Side-chain replacements in a minibinder against a mitochondrial phosphatidate cytidylyltransferase

The target was mitochondrial phosphatidate cytidylyltransferase from Apocrita, possibly a single domain of it.

Target sequence: MLEKIAEMSQLKHIIREFPRNMKFCFAYGSGAFKQANNDSDNMLDLIFVVRNANKWHAENLTNNPKHYAQLLRLLGPKVITNIQEELGAKIFYNTLIKTSQGQFIKYGVISEVSLVEDLLDWNDLYLAGRLHKPVKVIVEPDENSQLRTALRLTFSRRSPVCPIMAIFE

Starting binder sequence: DEQMMMYLLLLFKELNFGIKKDTAKKMGIEFAKRFAQYDPKKLEDDDYFKSVFLDIVKGLMKEFVGDDKEKYKEIIKKLDEQHAN

Folding the sequences together gives this model.
């Protein structure tokens, strides 16, 4: 119990380094869940679901410019958002990021609309598949959001034991 | 390289400047060749990086798009405005 509370507190502290307007946020992978052989580097994998990717990247470029390659800092948030939305699988990743507390993370940014589309249309984004496995939810979707509804519809019938369904309890 | 071609194509799209995909590919390849001639240690400085990037892009625009000088001037103006301090 205390170990679980400390881990969630650490996760919530990490996300304070980022723009606050997130509609959903979760951690996944081995860095989010301790294993018996604790010799891994504990790279923490995060997904940030945002309403407006351009605004989010603009704020993040101001707050965390060194997360982005020099060319991306120069080209600006519109180009980054276009990479995310048109060239990437709707997700933009920043990797090998060291937080102010010394934690190494990898985080992906996706718009709320793109995630809803992935959940409902089974796109090749693989986030629907990731959510079938254990995740730690740091920011829950709003109660009346389209995203919360899409999560419920996608997982309640197809995967009744899916870990993400805990947010509906 | 191919990644640089993709970034240039996206930049030109954001500037409302349509270039053909084959032209963007050639420009990206040439950009990578010219960029590789600069000292990577000096390029760690963001202001120096910006100056090198803009110099190469402006040169390539003149070489690959030079027949449309009004379009060239418009793009350079937009590029400078987008990256003004």
């Amino acid at each position: 119990m205390l170990e679980k509370i400390a881990e969630m507190s650490q996760l919530k502290h990490i996300i304070r380094e980022f723009p606050r307007n997130m509609k959903f946020c979760f951690a996944y992978g081995s860095g989010a869940f301790k294993q018996a052989n604790n010799d891994s580097d504990n790279m923490l994998d995060l997904i940030f679901v945002v309403r407006n990717a351009n605004k989010w990247h603009a704020e993040n470029l101001t707050n965390n410019p060194k997360h982005y390659a020099q060319l991306l800092r120069l080209l600006g948030p519109k180009v980054i958002t276009n990479i995310q939305e048109e060239l990437g699988a709707k997700i933009f990743y920043n990797t090998l990021i060291k937080t102010s507390q010394g934690q190494f993370i990898k985080y992906g940014v996706i718009s709320e609309v793109s995630l809803v589309e992935d959940l409902l249309d089974w796109n090749d984004l693989y986030l629907a598949g990731r959510l079938h496995k254990p995740v730690k939810v740091i920011v829950e979707p709003d109660e009346n959001s389209q995203l919360r509804t899409a999560l419920r519809l996608t997982f309640s019938r197809r995967s009744p034991v899916c870990p993400i369904m805990a947010i509906f309890e | 390289d191919e990644q640089m071609m993709m970034y240039l194509l996206l930049l030109f799209k954001e500037l409302n400047f349509g270039i053909k995909k084959d032209t963007a590919k050639k420009m990206g390849i040439e950009f990578a060749k010219r960029f590789a001639q600069y000292d990577p240690k000096k390029l760690e400085d963001d202001d120096y990086f910006k100056s090198v990037f803009l110099d190469i892009v402006k040169g390539l625009m003149k070489e690959f798009v030079g027949d449309d000088k009004e379009k060239y001037k418009e793009i350079i103006k937009k590029l400078d405005e987008q990256h003004a301090n």

Every structure and binding outcome described here comes from computation rather than experimental measurement.

The first candidate carried M6Q/L10K in the binder's first helix, where Met6 lay against target Leu87 and Leu10 against target Asn82 and Leu87. The change was predicted to decrease affinity, so the starting design remained the baseline. The complex could not be modelled reliably, leaving the new contacts unknown. Putting polar and charged groups beside a leucine may have cost hydrophobic contact, though the two replacements cannot be judged separately.

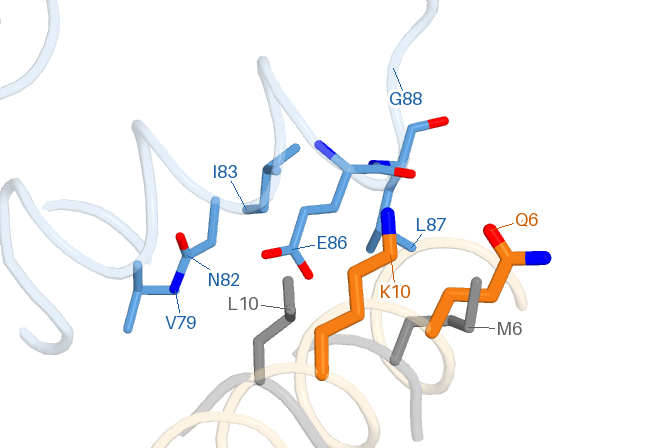
M6Q/L10K laid onto the earlier design's pose near target Asn82, Glu86 and Leu87, with old side chains gray, new ones orange and target residues blue. The close-ups each come from a single predicted structure, whose polar contacts are dashed; the text counts only contacts that most of the models share.

Next came D46E in the fourth helix. Binder Asp46 made a hydrogen bond to target Gln70 and a salt bridge with target Arg73. The replacement made for a worse binder in the prediction and was dropped. No dependable placement emerged. Glutamate keeps the charge but adds a methylene, so my inference is that these polar partners suited the shorter reach of aspartate.

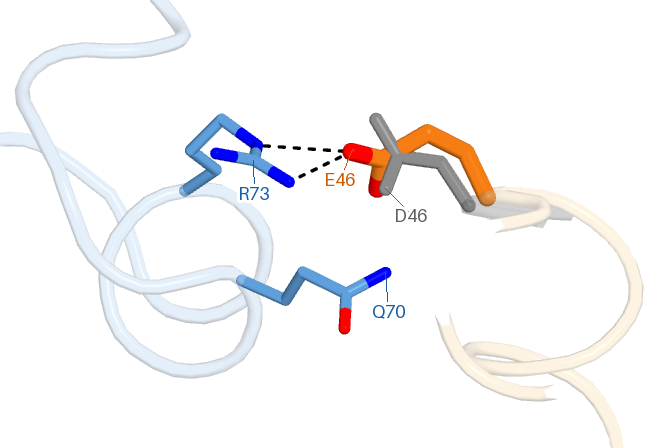
D46E beside target Gln70 and Arg73.

The third candidate was F31Y/F49Y. Binder Phe31, in the second helix, had no consistent contact with the target, while Phe49, in the fourth, rested against target Gln70, Leu71 and Leu74. With both made, the binder was expected to grip far more tightly, and this became the baseline. Tyr49 kept the same partners, Tyr31 just grazed target Leu71, and binder Glu44 lost its backbone hydrogen bond to target Gln70. Tyrosine preserves the ring and adds a hydroxyl, which may suit the edge of a hydrophobic patch. Still, the contacts hardly explain so large a gain, and neither replacement can take the credit alone.

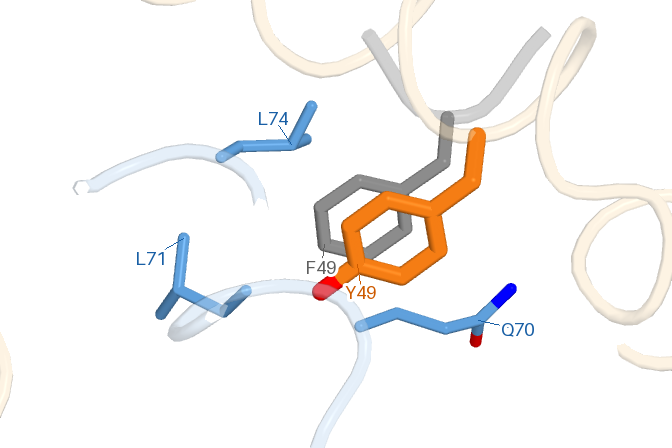
F49Y with target Gln70, Leu71 and Leu74.

F12Y/D80E then altered the binder's first and fifth helices, at positions where neither original residue regularly touched the target. The model suggested that the pair would render the binder far less potent at binding, and it was discarded. The new side chains also stayed clear of the target. Elsewhere, binder Leu10 lost target Val79 and Asn82, and binder Gln82 lost its hydrogen bond to the backbone of target Leu75. The damage therefore looked indirect, perhaps through the way the helices sat together.

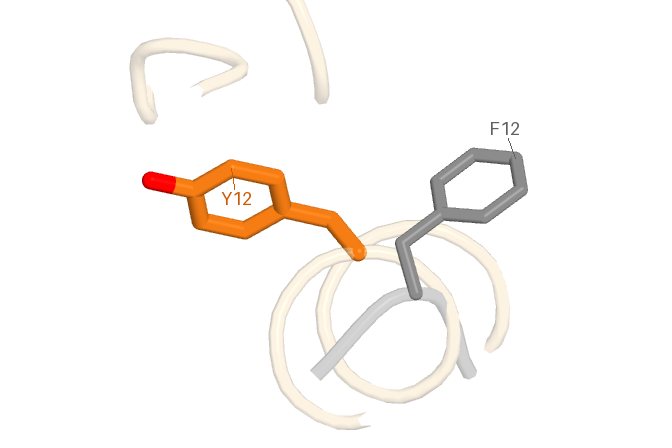
F12Y, with the old binder laid onto the new pose and no target residue near enough to draw.

Another candidate combined F12Y/A84K. Like Phe12, Ala84 in the binder's C-terminal tail had no lasting target partner. When these were introduced, predicted binding was greatly weakened, and the baseline stood. Neither new residue engaged the target, but the first helix loosened: binder Tyr7 lost target Leu75, Leu10 lost target Val79, and Glu14 lost a hydrogen bond to target Asn82. Suspicion fell on the shared F12Y, whose hydroxyl might have disturbed this arrangement of the helix, although it had not been tested alone.

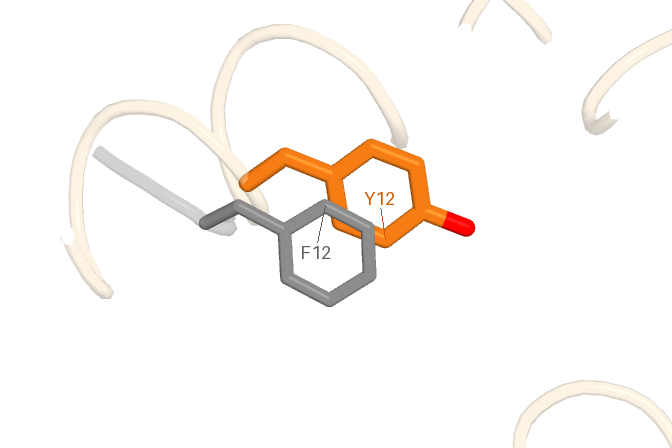
F12Y, with no target residue close enough to show.

In M4I/F53V, the binder residues replaced were Met4, which only brushed target Leu71, and Phe53, which reached from the fourth helix across target Leu71, Leu74 and Leu75. The change sharply decreased computed affinity and was not kept. The model gave no trustworthy arrangement of the two proteins. Valine is much smaller than phenylalanine and favors helices less, so lost coverage of the leucines was a plausible cause, but a contribution from M4I could not be excluded.

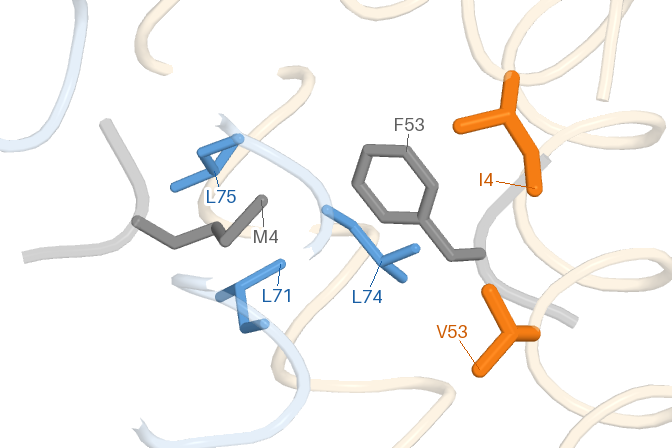
M4I/F53V laid onto the earlier design's pose, with target Leu71, Leu74 and Leu75.

S51N replaced a serine in the binder's fourth helix that made no sustained contact with the target. It made for an essentially unchanged binder in the prediction, so the baseline was retained. Asn51 did not engage the target either, and exchanging small polar residues off the binding face presumably had little to disturb.

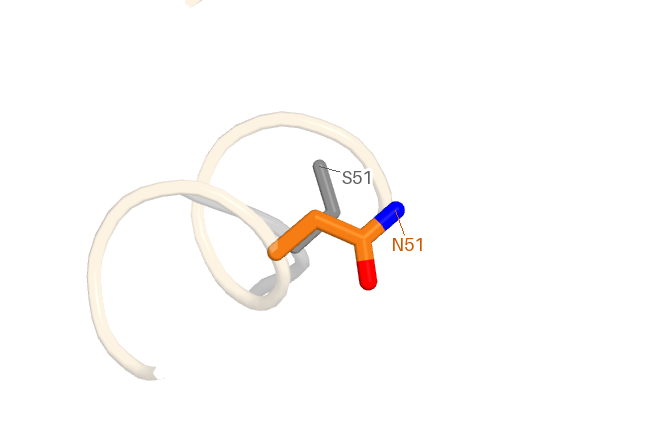
S51N, with no target residue within drawing distance.

The next candidate was Y7M/L43H. Binder Tyr7 nestled among target Leu71, Leu72, Leu75 and Ile83, and Leu43, in the third helix, made a backbone hydrogen bond to target Gln70. So altered, the binder was predicted to grip far more loosely, and both replacements were left behind. Its position on the target was too uncertain to read contacts from. Flexible methionine may have been a poor substitute for a broad ring, or histidine may have unsettled the backbone near target Gln70; the pair did not distinguish these possibilities.

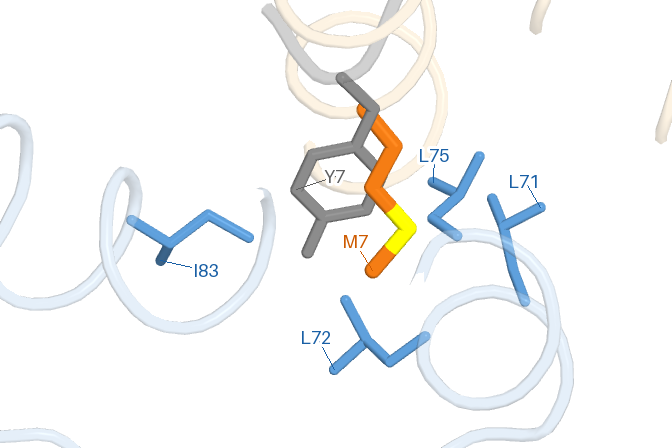
Y7M with target Leu71, Leu72, Leu75 and Ile83.

D80E was then tried by itself, at a binder position that still had no regular target contact. The calculation indicated that it would leave the binder less potent at binding, and it was set aside. Glu80 found no partner, while the hydrogen bonds from binder Glu14 to target Asn82 and from binder Gln82 to the backbone of target Leu75 disappeared. The latter had also gone with F12Y/D80E, suggesting that the longer acid disturbed the end of the fifth helix. The penalty was smaller this time, consistent with F12Y having added to the earlier loss.

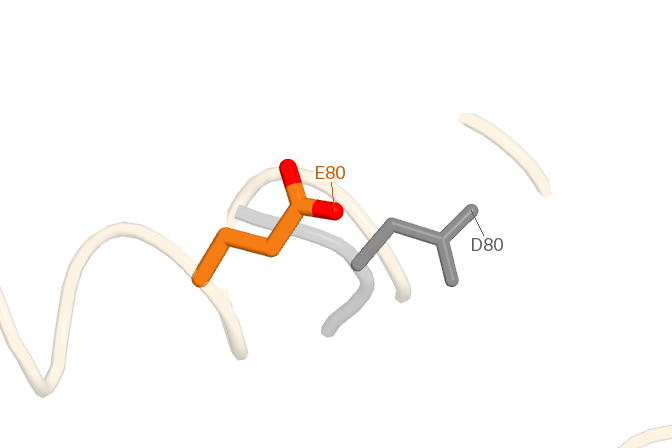
D80E, with the old binder laid onto the new pose and no target residue near enough to draw.

K13F replaced a lysine in the binder's first helix that formed a salt bridge with target Glu86. When it was introduced, predicted binding was greatly improved, and this candidate became the baseline. Phe13 itself made no persistent target contact, but the pose shifted. Binder Leu8 now met target Ile83, and Leu9 met target Leu71 and Leu75, while binder Met6 left target Leu87 and Tyr7 left target Leu71 and Leu72. The first helix thus presented different side chains to the hydrophobic surface. Perhaps removing the salt bridge freed it to settle more favorably, or the new ring altered packing within the binder.

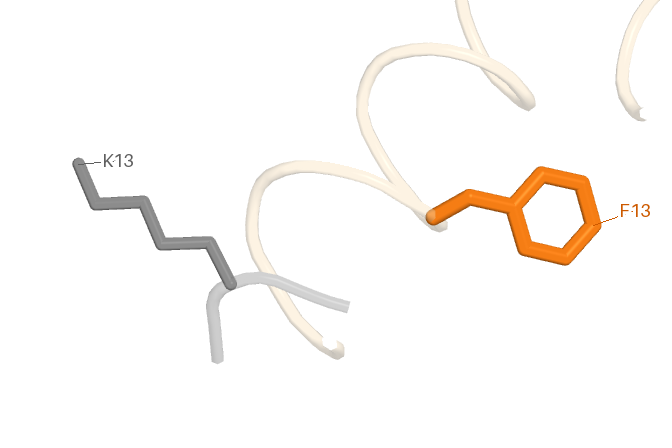
K13F, with the old binder laid onto the new pose and no target residue close enough to show.

L8M/I75H followed. Binder Leu8 now lay against target Ile83, whereas Ile75, in the binder's fifth helix, had no stable target partner. The change did not appreciably alter predicted affinity and was not carried forward. Met8 reached target Leu71, Leu72 and Leu75 as well as Ile83, and His75 stayed out of contact. Binder Met5 also picked up target Leu71, and binder Asn16 gained a hydrogen bond to the backbone of target Leu75. The added contacts brought no net benefit, possibly because methionine's flexibility or the loss of isoleucine offset them.

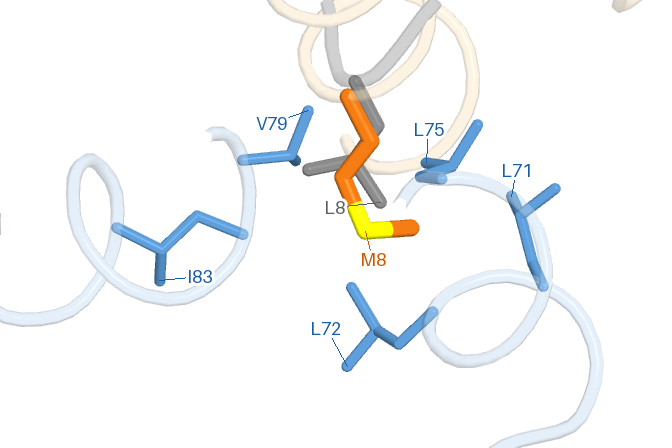
L8M among target Leu71, Leu72, Leu75, Val79 and Ile83.

F53L was a single replacement of the binder ring that still spanned target Leu71, Leu74 and Leu75. It made for a far worse binder in the model, and Phe53 stayed. Leu53 held only target Leu74. Although binder Leu54 also came against that residue, binder Leu9 lost target Leu71 and Leu75, and Leu11 lost target Val79. Taken with the valine candidate, this suggested that hydrophobicity alone was insufficient here. The broad ring probably both covered the leucines and helped keep the first helix seated.

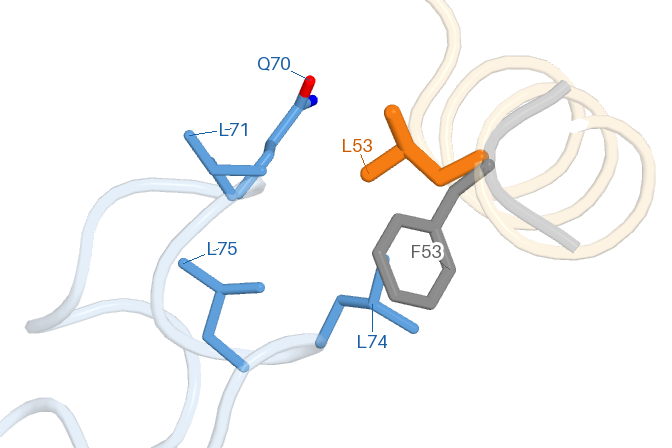
F53L with target Gln70, Leu71, Leu74 and Leu75.

The next candidate was F12Y/M61F. In the shifted pose, binder Phe12 touched target Leu75, while Met61, in the fourth helix, had no regular target contact. With both replacements, the binder was expected to grip about as tightly as the baseline, which was kept. Tyr12 reached target Val79 as well as Leu75, and Phe61 remained out of contact. Binder Asp46 gained a salt bridge with target Lys66, but binder His83 lost its hydrogen bond to the backbone of target Leu74. These gains and losses may have roughly cancelled.

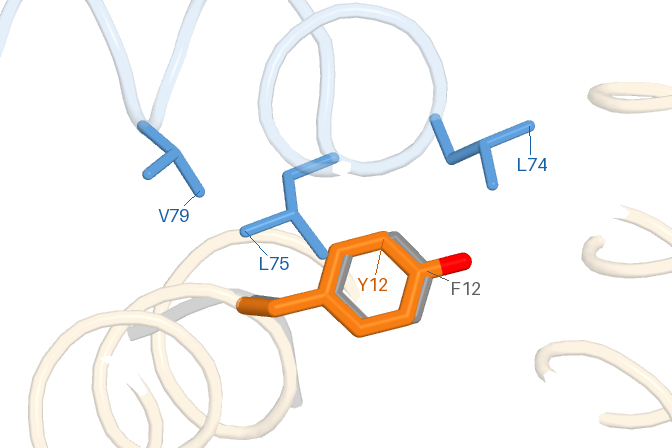
F12Y near target Leu74, Leu75 and Val79.

D1S/F12Y paired the same replacement of the ring on target Leu75 with one at the binder's N-terminus, where Asp1 had no lasting partner. The prediction left the binder about equally potent at binding, and neither replacement was adopted. Ser1 made no steady contact, Tyr12 again touched target Leu75 and Val79, and the binder's His83 hydrogen bond again vanished. Tyrosine at position 12 thus seemed tolerable once that position faced the target, although both candidates carrying it in the earlier pose had fared much worse.

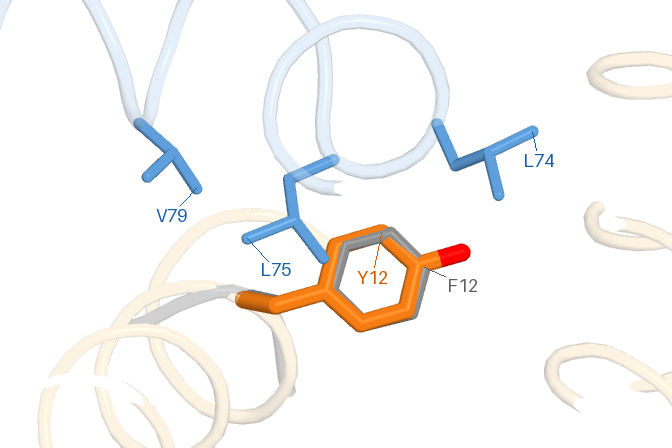
F12Y with target Leu74, Leu75 and Val79.

A84K was tested alone, replacing a tail alanine of the binder that still did not engage the target. Predicted binding was left essentially unchanged, and the baseline held. Lys84 found no partner, as one might expect near a free chain end. This fitted the suspicion that F12Y had driven the loss with F12Y/A84K, though the different baseline prevented a firm conclusion.

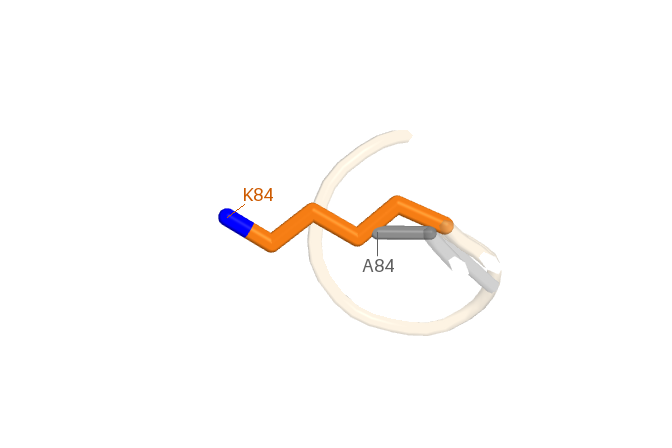
A84K, with no target residue near enough to draw.

The best design overall carried K13F/F31Y/F49Y. It was predicted to bind far better than the starting design, and its interface was modelled with confidence.

Final binder sequence: DEQMMMYLLLLFFELNFGIKKDTAKKMGIEYAKRFAQYDPKKLEDDDYYKSVFLDIVKGLMKEFVGDDKEKYKEIIKKLDEQHAN

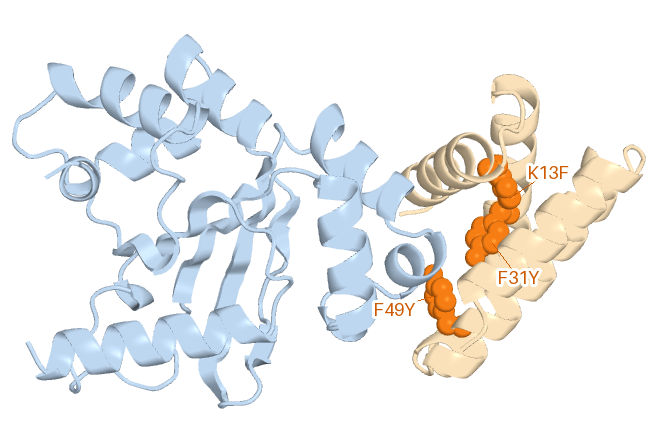
The whole final complex, with the target pale blue, the binder pale orange and the side chains that differ from the start as orange spheres.

For this target, the predictions favored broad hydrophobic coverage of the helical surface around Leu71, Leu74 and Leu75. The clearest preference was for a large aromatic ring at binder position 53, accompanied by Tyr49 and by Lys50 lying against target Leu74. The binder's first helix extended that coverage with nonpolar and aromatic side chains: Leu9 on target Leu71 and Leu75, Phe12 on Leu75, Leu8 on Ile83, Tyr7 on Leu87, Leu11 on Val79 and Asn82, and Leu15 on Lys78 and Asn82. At the polar rim, the models favored a short acid at binder position 46 for target Gln70 and Arg73, alongside hydrogen bonds from the backbone of binder Leu43 to target Gln70 and from binder His83 to the backbone of target Leu74.

The predictions also favored keeping the two tyrosine replacements together, and preferred phenylalanine at binder position 13 to the salt bridge with target Glu86. They argued against shrinking binder Phe53, lengthening Asp46 or Asp80 and, on the evidence of paired replacements in the earlier pose, making the first helix's contact face more polar or replacing Tyr7 and Leu43 together. Extra contacts did not guarantee better predicted binding, and positions that did not touch the target could matter greatly, apparently by changing how the helices were seated.